Target, a DUF4332 domain-containing protein from unclassified Chloroflexota: MEIVLELVKLSDLARLPGVMGIRARLYYAAGIDSVEKMAGSEPQALLRLTADFVGWTGFEGIPPLPKEVSSTIANARKLPKVVEW

Starting antibody Fv, with heavy (HC) and light (LC) chains each numbered sequentially: VH: QVQLQQSGGGSVKPGGSLKLSCSASGFTDDNYLLSWVRQTPEKRLEWVASMSASGLTYYPDTVKGRFTISRDTVKNIVYLQMSSLRSEDTAMYYCVRMKTGKDYWGQGTTVTVSS VL: DVLLTQTPLSLPVSLGEQASISCRSSQSLLLSDGNNYLEWYLQKPGQSPKLLIYKASNRLSGVPDRFSGSGSGTDFTLKISRVEAEDLGIYYCFQFLVGPPTFGGGTKLEIK

Backbone model:
């Protein structure tokens, strides 16, 4: 059950442009686990969330950038809801 | 040099309240996930509260609404306010500063909830 | 929530022998930077847990080289090549990458 729900949530996030499997896992780990939750995010709050996450984990990759975050939220607001849970 | 010193534990009856304190010294960096972790009598470790560097707070459902993490950034103290305590909250409570490869734990303080 | 399952729950060993402890995660701990965000702790009697290994395989400064961590994704192992009396205690795996911080159930290392 939890493994199947995780895959569904990661697949939902991956529908967003620029949110492929690798980026989807980063957002999912940081607590943004659906297109609906992404669509409801405020850009500065999402930046703060991801900056905090990168800070305590020591993630060595490129964190989400301001323009990327704004675009991802805007795209999430355009997508229809695919999965109910 | 880096130390986390805890205080505020004790015994209370069910429904009671306690406030735990964790004083930090020797820290020169930030961006820790400030956390409280408890260890049950069965030696199971359970996370109970966190606060991010920007002040976002996180709780498991088991304590949400009853426990509050807060901090005094001037004195460098982290608090755990516990209310509506239950017997299952009996544990050794640790304050923990979590950062990958740089986790620091306090000495622990005992909380006992019994009639 | 990420479930960390440790085996065995109790591990009796003779001094000088190898010990091996497994931790399985219900979700991948590997991120796009190539790192596995899994830590190992030792708690000796009467003490707070002490960090030994971070990012699955990196020993903290001061941790003896007889301790080694390995694994990736969901399967991780802590090995002690030659157990010494000071290694007694409970070992925990730990993650705070995905969702709430979670710990393994612990493995008690006993000399016997």
């Amino acid at each position: 059950m939890e493994i199947v729900l995780e895959l569904v949530k990661l697949s939902d996030l991956a529908r967003l442009p620029g949110v492929m499997g690798i980026r989807a896992r980063l957002y999912y780990a940081a607590g943004i686990d659906s297109v609906e939750k992404m669509a409801g995010s405020e850009p500065q709050a999402l930046l703060r969330l991801t900056a905090d996450f990168v800070g305590w984990t020591g993630f060595e990759g490129i964190p989400p950038l301001p323009k990327e975050v704004s675009s991802t939220i805007a795209n999430a607001r355009k997508l229809p809801k695919v999965v109910e849970w | 040099q880096v130390q986390l010193q805890q205080s505020g534990g004790g015994s209370v009856k069910p429904g009671g309240s306690l406030k735990l304190s964790c004083s930090a010294s020797g820290f020169t960096d930030d961006n820790y996930l400030l956390s409280w972790v408890r260890q049950t009598p069965e030696k199971r470790l359970e996370w109970v509260a966190s606060m991010s560097a920007s002040g976002l707070t996180y709780y498991p459902d088991t304590v949400k609404g009853r426990f509050t993490i807060s901090r005094d950034t001037v004195k460098n103290i982290v608090y755990l306010q516990m209310s509506s305590l239950r017997s299952e909250d009996t544990a050794m409570y640790y304050c923990v500063r979590m950062k990958t490869g740089k986790d620091y734990w306090g000495q622990g303080t005992t909380v006992t909830v019994s009639s | 929530d990420v479930l960390l399952t440790q085996t065995p729950l109790s591990l009796p060993v003779s001094l000088g022998e190898q010990a091996s402890i497994s931790c399985r995660s219900s979700q991948s701990l590997l991120l796009s930077d190539g790192n596995n965000y899994l830590e190992w702790y030792l708690q000796k009697p009467g003490q707070s847990p002490k960090l030994l290994i971070y990012k699955a395989s990196n020993r903290l400064s001061g941790v003896p080289d007889r301790f080694s961590g390995s694994g990736s994704g969901t399967d991780f192992t802590l090995k002690i090549s030659r157990v010494e009396a000071e290694d007694l205690g409970i070992y925990y795996c730990f993650q705070f990458l995905v969702g709430p911080p979670t710990f393994g159930g612990g493995t008690k290392l006993e000399i016997k």

All structures and outcomes here were computed predictions of the binding interface, not measurements.

## Variant 1

The LC F96Y, LC L97Y variant was dropped, with far worse predicted binding. In the parent sequence, these CDR-L3 residues lay against the target, LC F96 on W56 and LC L97 on F53 and T57. The variant could not be placed reliably. Added bulk and hydroxyl groups may have suited this largely nonpolar patch poorly.

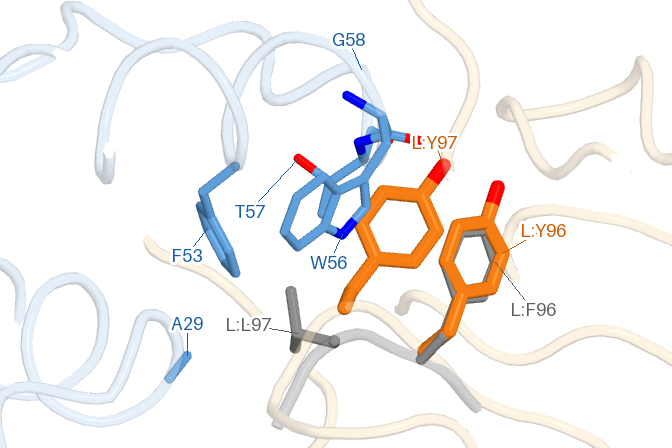
LC F96Y and LC L97Y overlaid on the parent pose near target F53, W56 and T57, with old side chains gray, new ones orange and target residues blue. In every panel, a dashed line is a polar contact in that particular model; some don't hold up in repeat predictions, and the text doesn't count them.

## Variant 2

HC S54N with LC L31Y and LC F96L seemed to hurt modelled binding badly. HC S54 had hydrogen-bonded to target D52 and touched R48, LC L31 had rested on target F53 and F59, and LC F96 on target W56. With three contact sites altered and no dependable pose, the cause was unresolved.

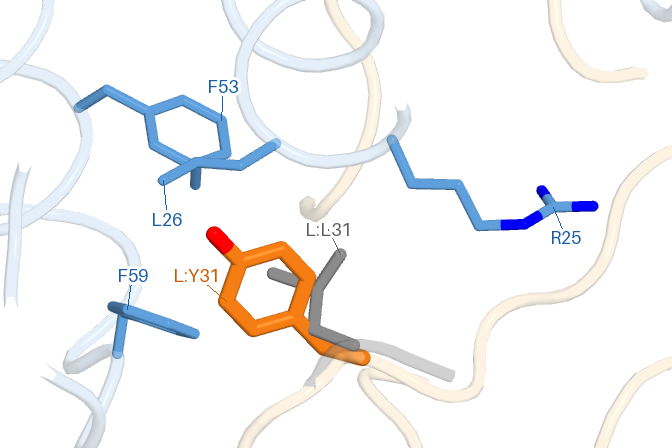
LC L31Y overlaid on the parent pose, with target R25, L26, F53 and F59.

## Variant 3

Following LC N35Y and LC K55T, the complex showed severely impaired predicted binding. LC N35 had hydrogen-bonded to target E60, while LC K55 had formed a salt bridge with it and bonded to the target G58 backbone. The new arrangement was uncertain, but short, neutral threonine could not have replaced lysine's charge beside this acidic loop.

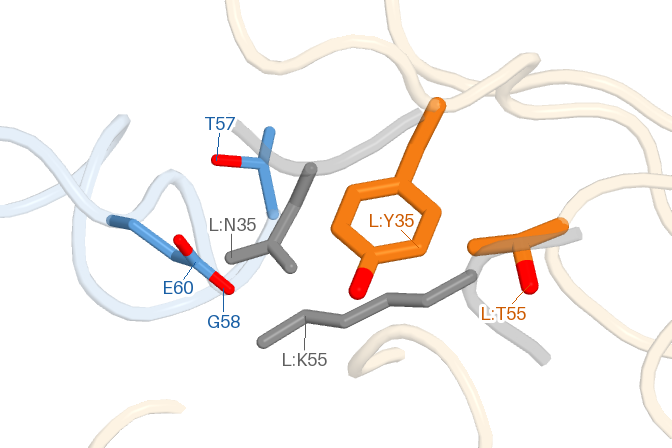
LC N35Y and LC K55T, with target T57, G58 and E60.

## Variant 4

HC S52Y plus LC L31M was predicted to be weaker than the parent sequence, and its pose was unreliable. HC S52 in CDR-H2 had hydrogen-bonded to target D52 while sitting against W56, a spot where a tyrosine ring may not have fitted. Methionine also replaced the branched leucine on target F53 and F59, so either substitution could have contributed.

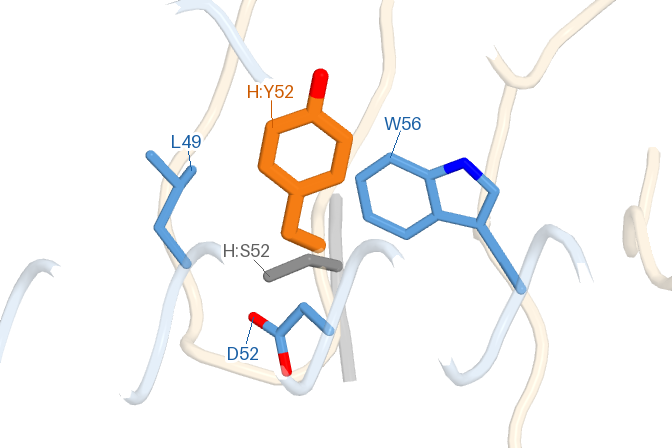
HC S52Y overlaid on the parent pose, with target L49, D52 and W56.

## Variant 5

The binder bearing HC A53G and LC Y37R was expected to stick far less well than the parent sequence. HC A53 had only grazed target D52, whereas LC Y37 had leaned on target T57. No trustworthy pose emerged. Exchanging that ring for a flexible cation, or loosening CDR-H2 with glycine, might have been responsible.

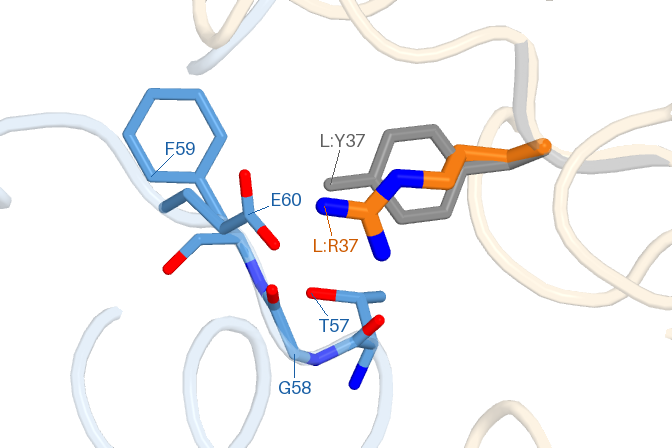
LC Y37R overlaid on the parent pose, with target T57 through E60.

## Variant 6

LC D33H with LC K55T was a predicted affinity-reducing change. LC D33 had contacted target F59 and E60 and bonded to the E60 backbone, although its negative charge sat close to the glutamate's. Histidine removed that charge, but threonine again removed the salt bridge. The pose was uncertain, and LC K55T, though shared with variant 3, was never tested alone.

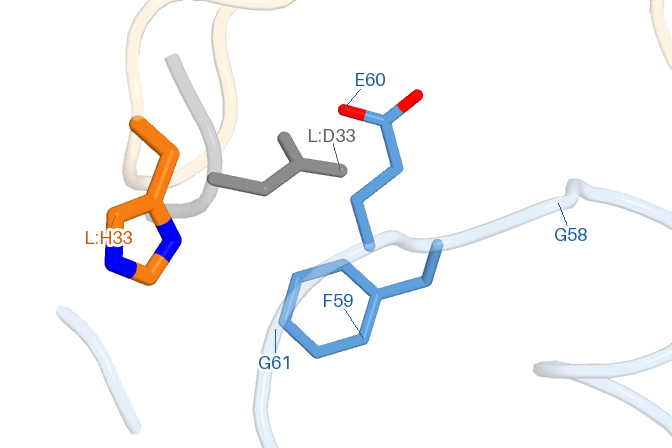
LC D33H overlaid on the parent pose, with target G58 through G61.

## Variant 7

The HC L56F, LC L30Y variant was kept for its better predicted binding and became the parent sequence. HC L56 had touched only target L49, while phenylalanine covered R48 as well, plausibly because a broad ring could span more of the helix face. LC position 30 merely brushed target R25 before and after. The contacts thus pointed to HC L56F, without isolating it.

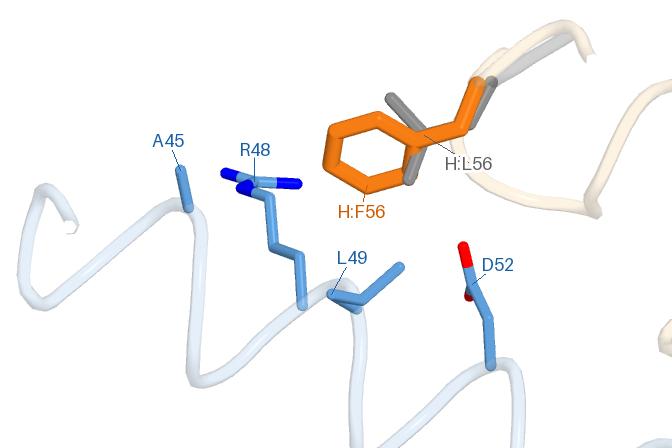
HC L56F, with target A45, R48, L49 and D52.

## Variant 8

HC L33M with LC Y37D appeared to do great harm to computed binding, leaving no credible pose. HC L33 in CDR-H1 had pressed against target W56, and LC Y37 against T57. Methionine stayed nonpolar, whereas aspartate put a charge in place of a ring. Both charges had now fared badly at LC 37, suggesting a preference for neutral packing, though each came with another substitution.

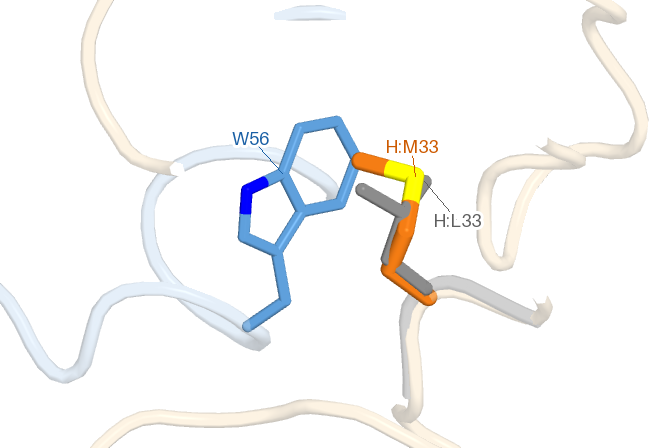
HC L33M overlaid on the parent pose, with target W56.

## Variant 9

After HC K99T and LC S28P, the complex showed much poorer predicted binding and could not be modelled with confidence. HC K99 in CDR-H3 had lain along target W56, which threonine might have been too short to reach. LC S28 had scarcely met target E6 and R25, but proline could have distorted CDR-L1.

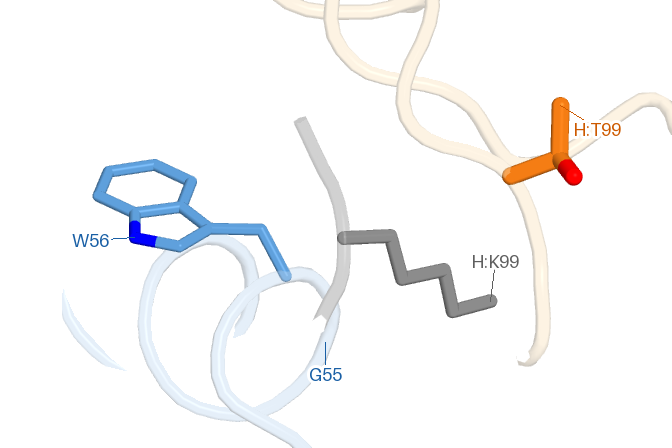
HC K99T overlaid on the parent pose, with target G55 and W56.

## Variant 10

HC T100G plus LC L31G came out far weaker than the parent sequence in the prediction. HC T100 had touched target T57 and hydrogen-bonded to the W56 and T57 backbone, while LC L31 had nestled against target R25, F53 and F59. No firm pose was found. Glycine removed both side chains and probably made both loops more mobile.

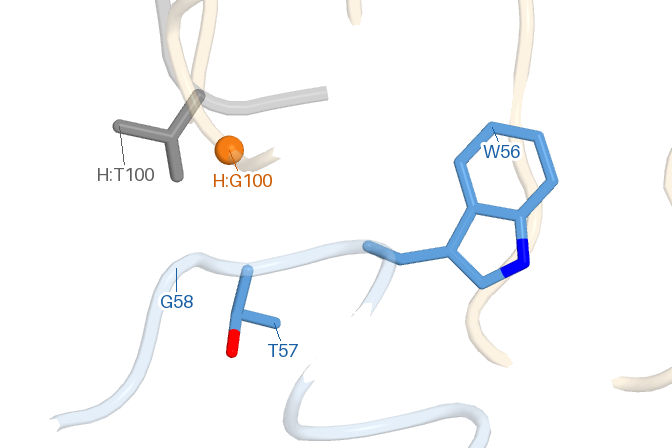
HC T100G, with target W56, T57 and G58.

## Variant 11

The binder carrying HC Y58F and LC G99F was predicted to hold on about as well as the parent sequence, which was retained. HC Y58 had only skimmed target L49 and W56, and LC G99 target A29. Both phenylalanines settled against target W56, so the contacts did not explain the lack of gain.

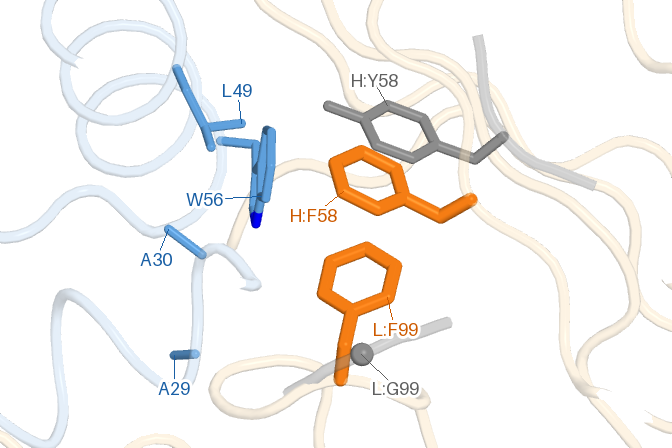
HC Y58F and LC G99F, with target A29, A30, L49 and W56.

## Variant 12

LC S28Y with LC F96L was a predicted affinity-enhancing change and was carried forward. Where serine had hardly reached the target, LC Y28 rested on target I3 and R25. LC L96 kept the packing on target W56 and added a hydrogen bond to it through its own backbone, perhaps because the smaller side chain allowed a closer approach. LC Y30 also now packed against and hydrogen-bonded to target R25.

Neither substitution was isolated, but LC F96L had also been in variant 2, so that loss probably depended on its other substitutions.

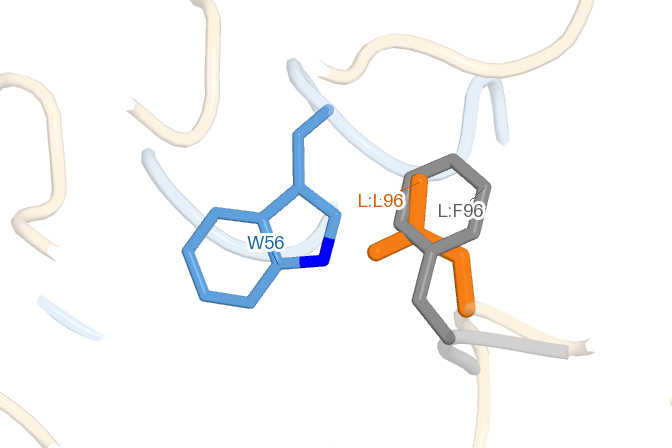
LC F96L, with target W56.

## Variant 13

The LC Y28G, LC Y30M variant was set aside, as its predicted binding was worse. LC G28 lost target I3 and only grazed R25, while LC M30 made no lasting contact. LC Q27 also lost a hydrogen bond to target Y28, and LC L97 left target T57. The tyrosines had probably helped as a pair, offering flat surfaces and a hydrogen-bonding group to the arginine.

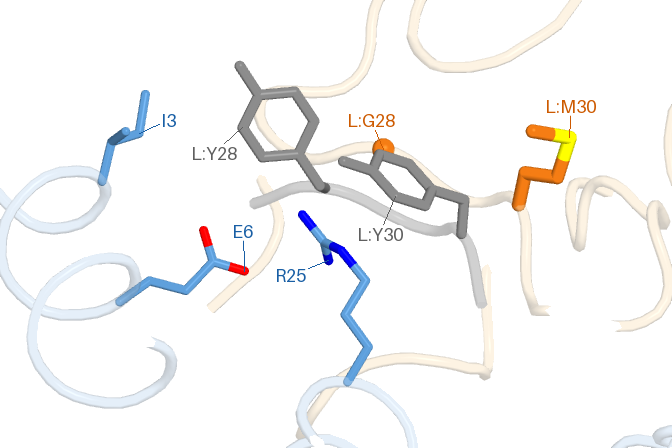
LC Y28G and LC Y30M, with target I3, E6 and R25.

## Variant 14

HC L34S with LC D33E and LC P100L seemed to help predicted binding greatly, giving a new parent sequence. None of the new residues touched the target consistently. LC E33 gave up aspartate's contacts with target F59 and E60, including the close approach of like charges, which may have relieved repulsion.

Elsewhere, HC Y58 met target W56, LC S26 met target E2, and the LC Y28 backbone bonded to target E6. Hydrogen bonds from HC T100 to the target W56 backbone and from LC Y30 to target R25 were lost, as was LC L31 packing on target F53. This suggested indirect reseating of the loops, but the contacts did not account for so large a gain.

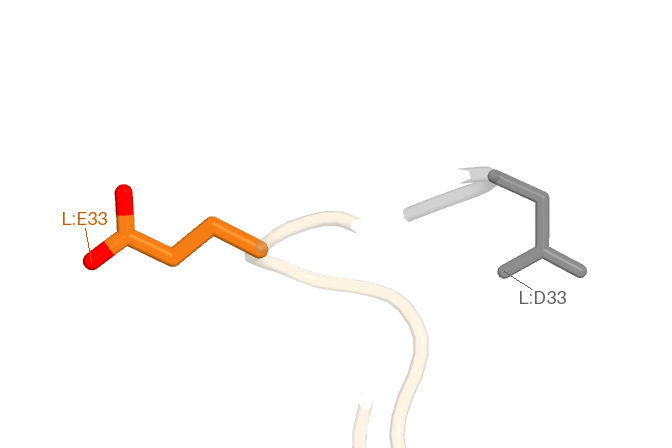
LC D33E with the earlier binder overlaid on the new pose, and no target residue near enough to draw.

## Variant 15

Following LC S32T and LC Y37F, the complex showed essentially unchanged predicted binding, and the parent sequence stayed. LC T32 sat on target I22 as serine had, while LC F37 touched target T57 only lightly. LC L31 gained target L26 and LC K55 formed a salt bridge with target E60, but LC Q27 lost its bond to target E2. These shifts may have offset one another.

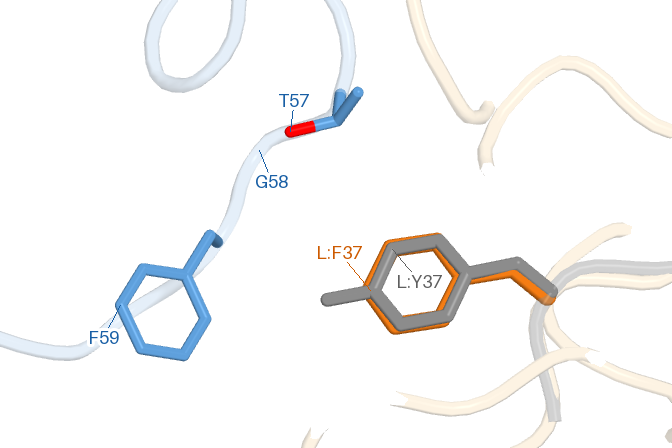
LC Y37F, with target T57, G58 and F59.

## Variant 16

LC V98T plus LC G99L was modelled as weaker than the parent sequence and was not kept. LC V98 had covered target Y28 and A29, whereas the more polar threonine just brushed A29. LC L99 reached target A30 and W56 but lost glycine's backbone hydrogen bond with A29.

LC L97 moved from target T57 to A29, HC Y58 left target W56, and LC Q27 lost its bond to target E2. A salt bridge between LC K55 and target E60 apparently did not compensate.

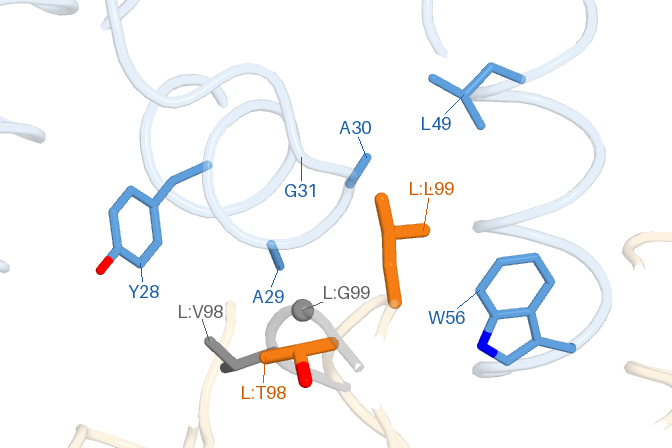
LC V98T and LC G99L, with target Y28, A29, A30 and W56.

## Resulting design and target preferences

Variant 14 was the best overall, with a confidently modelled interface and far better predicted binding than the start. It carried HC L34S and L56F, and LC S28Y, L30Y, D33E, F96L and P100L.

Final sequence: VH: QVQLQQSGGGSVKPGGSLKLSCSASGFTDDNYLSSWVRQTPEKRLEWVASMSASGFTYYPDTVKGRFTISRDTVKNIVYLQMSSLRSEDTAMYYCVRMKTGKDYWGQGTTVTVSS VL: DVLLTQTPLSLPVSLGEQASISCRSSQYLYLSEGNNYLEWYLQKPGQSPKLLIYKASNRLSGVPDRFSGSGSGTDFTLKISRVEAEDLGIYYCFQLLVGLPTFGGGTKLEIK

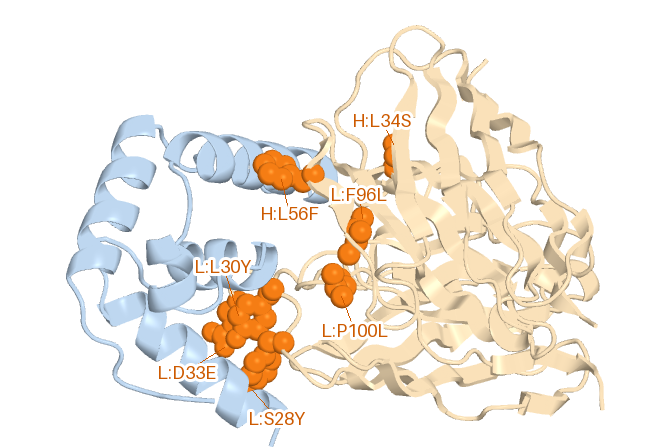
The whole final complex, with the target pale blue, the binder pale orange and side chains differing from the start as orange spheres.

Since substitutions always came in groups, preferences at single positions remained inferences. The predictions favored surrounding target W56 with nonpolar surface from HC L33, HC Y58, the HC K99 side chain and LC L96. Beside it, HC T100 bonded to the target backbone, while LC L97 and a neutral ring at LC 37 covered T57. Small hydroxyl side chains at HC 52 and 54 suited target D52, and phenylalanine at HC 56 suited target A45, R48 and L49.

Toward the target's N-terminus, the models favored tyrosines at LC 28, against I3 and E6, and at LC 30, against R25, with leucine at LC 31 bridging R25 and F59. LC Q27 bonded to target E2 and Y28, while nonpolar LC V98 and the LC G99 backbone held target A29.

The predictions disfavored variants that put a charge at LC 37, enlarged the serines by target D52, placed tyrosines at LC 96 and 97, shortened either contacting lysine, or stripped packing side chains to glycine. A carboxylate close to target E60 was possibly a liability, and extra packing on W56 did not by itself ensure a predicted gain.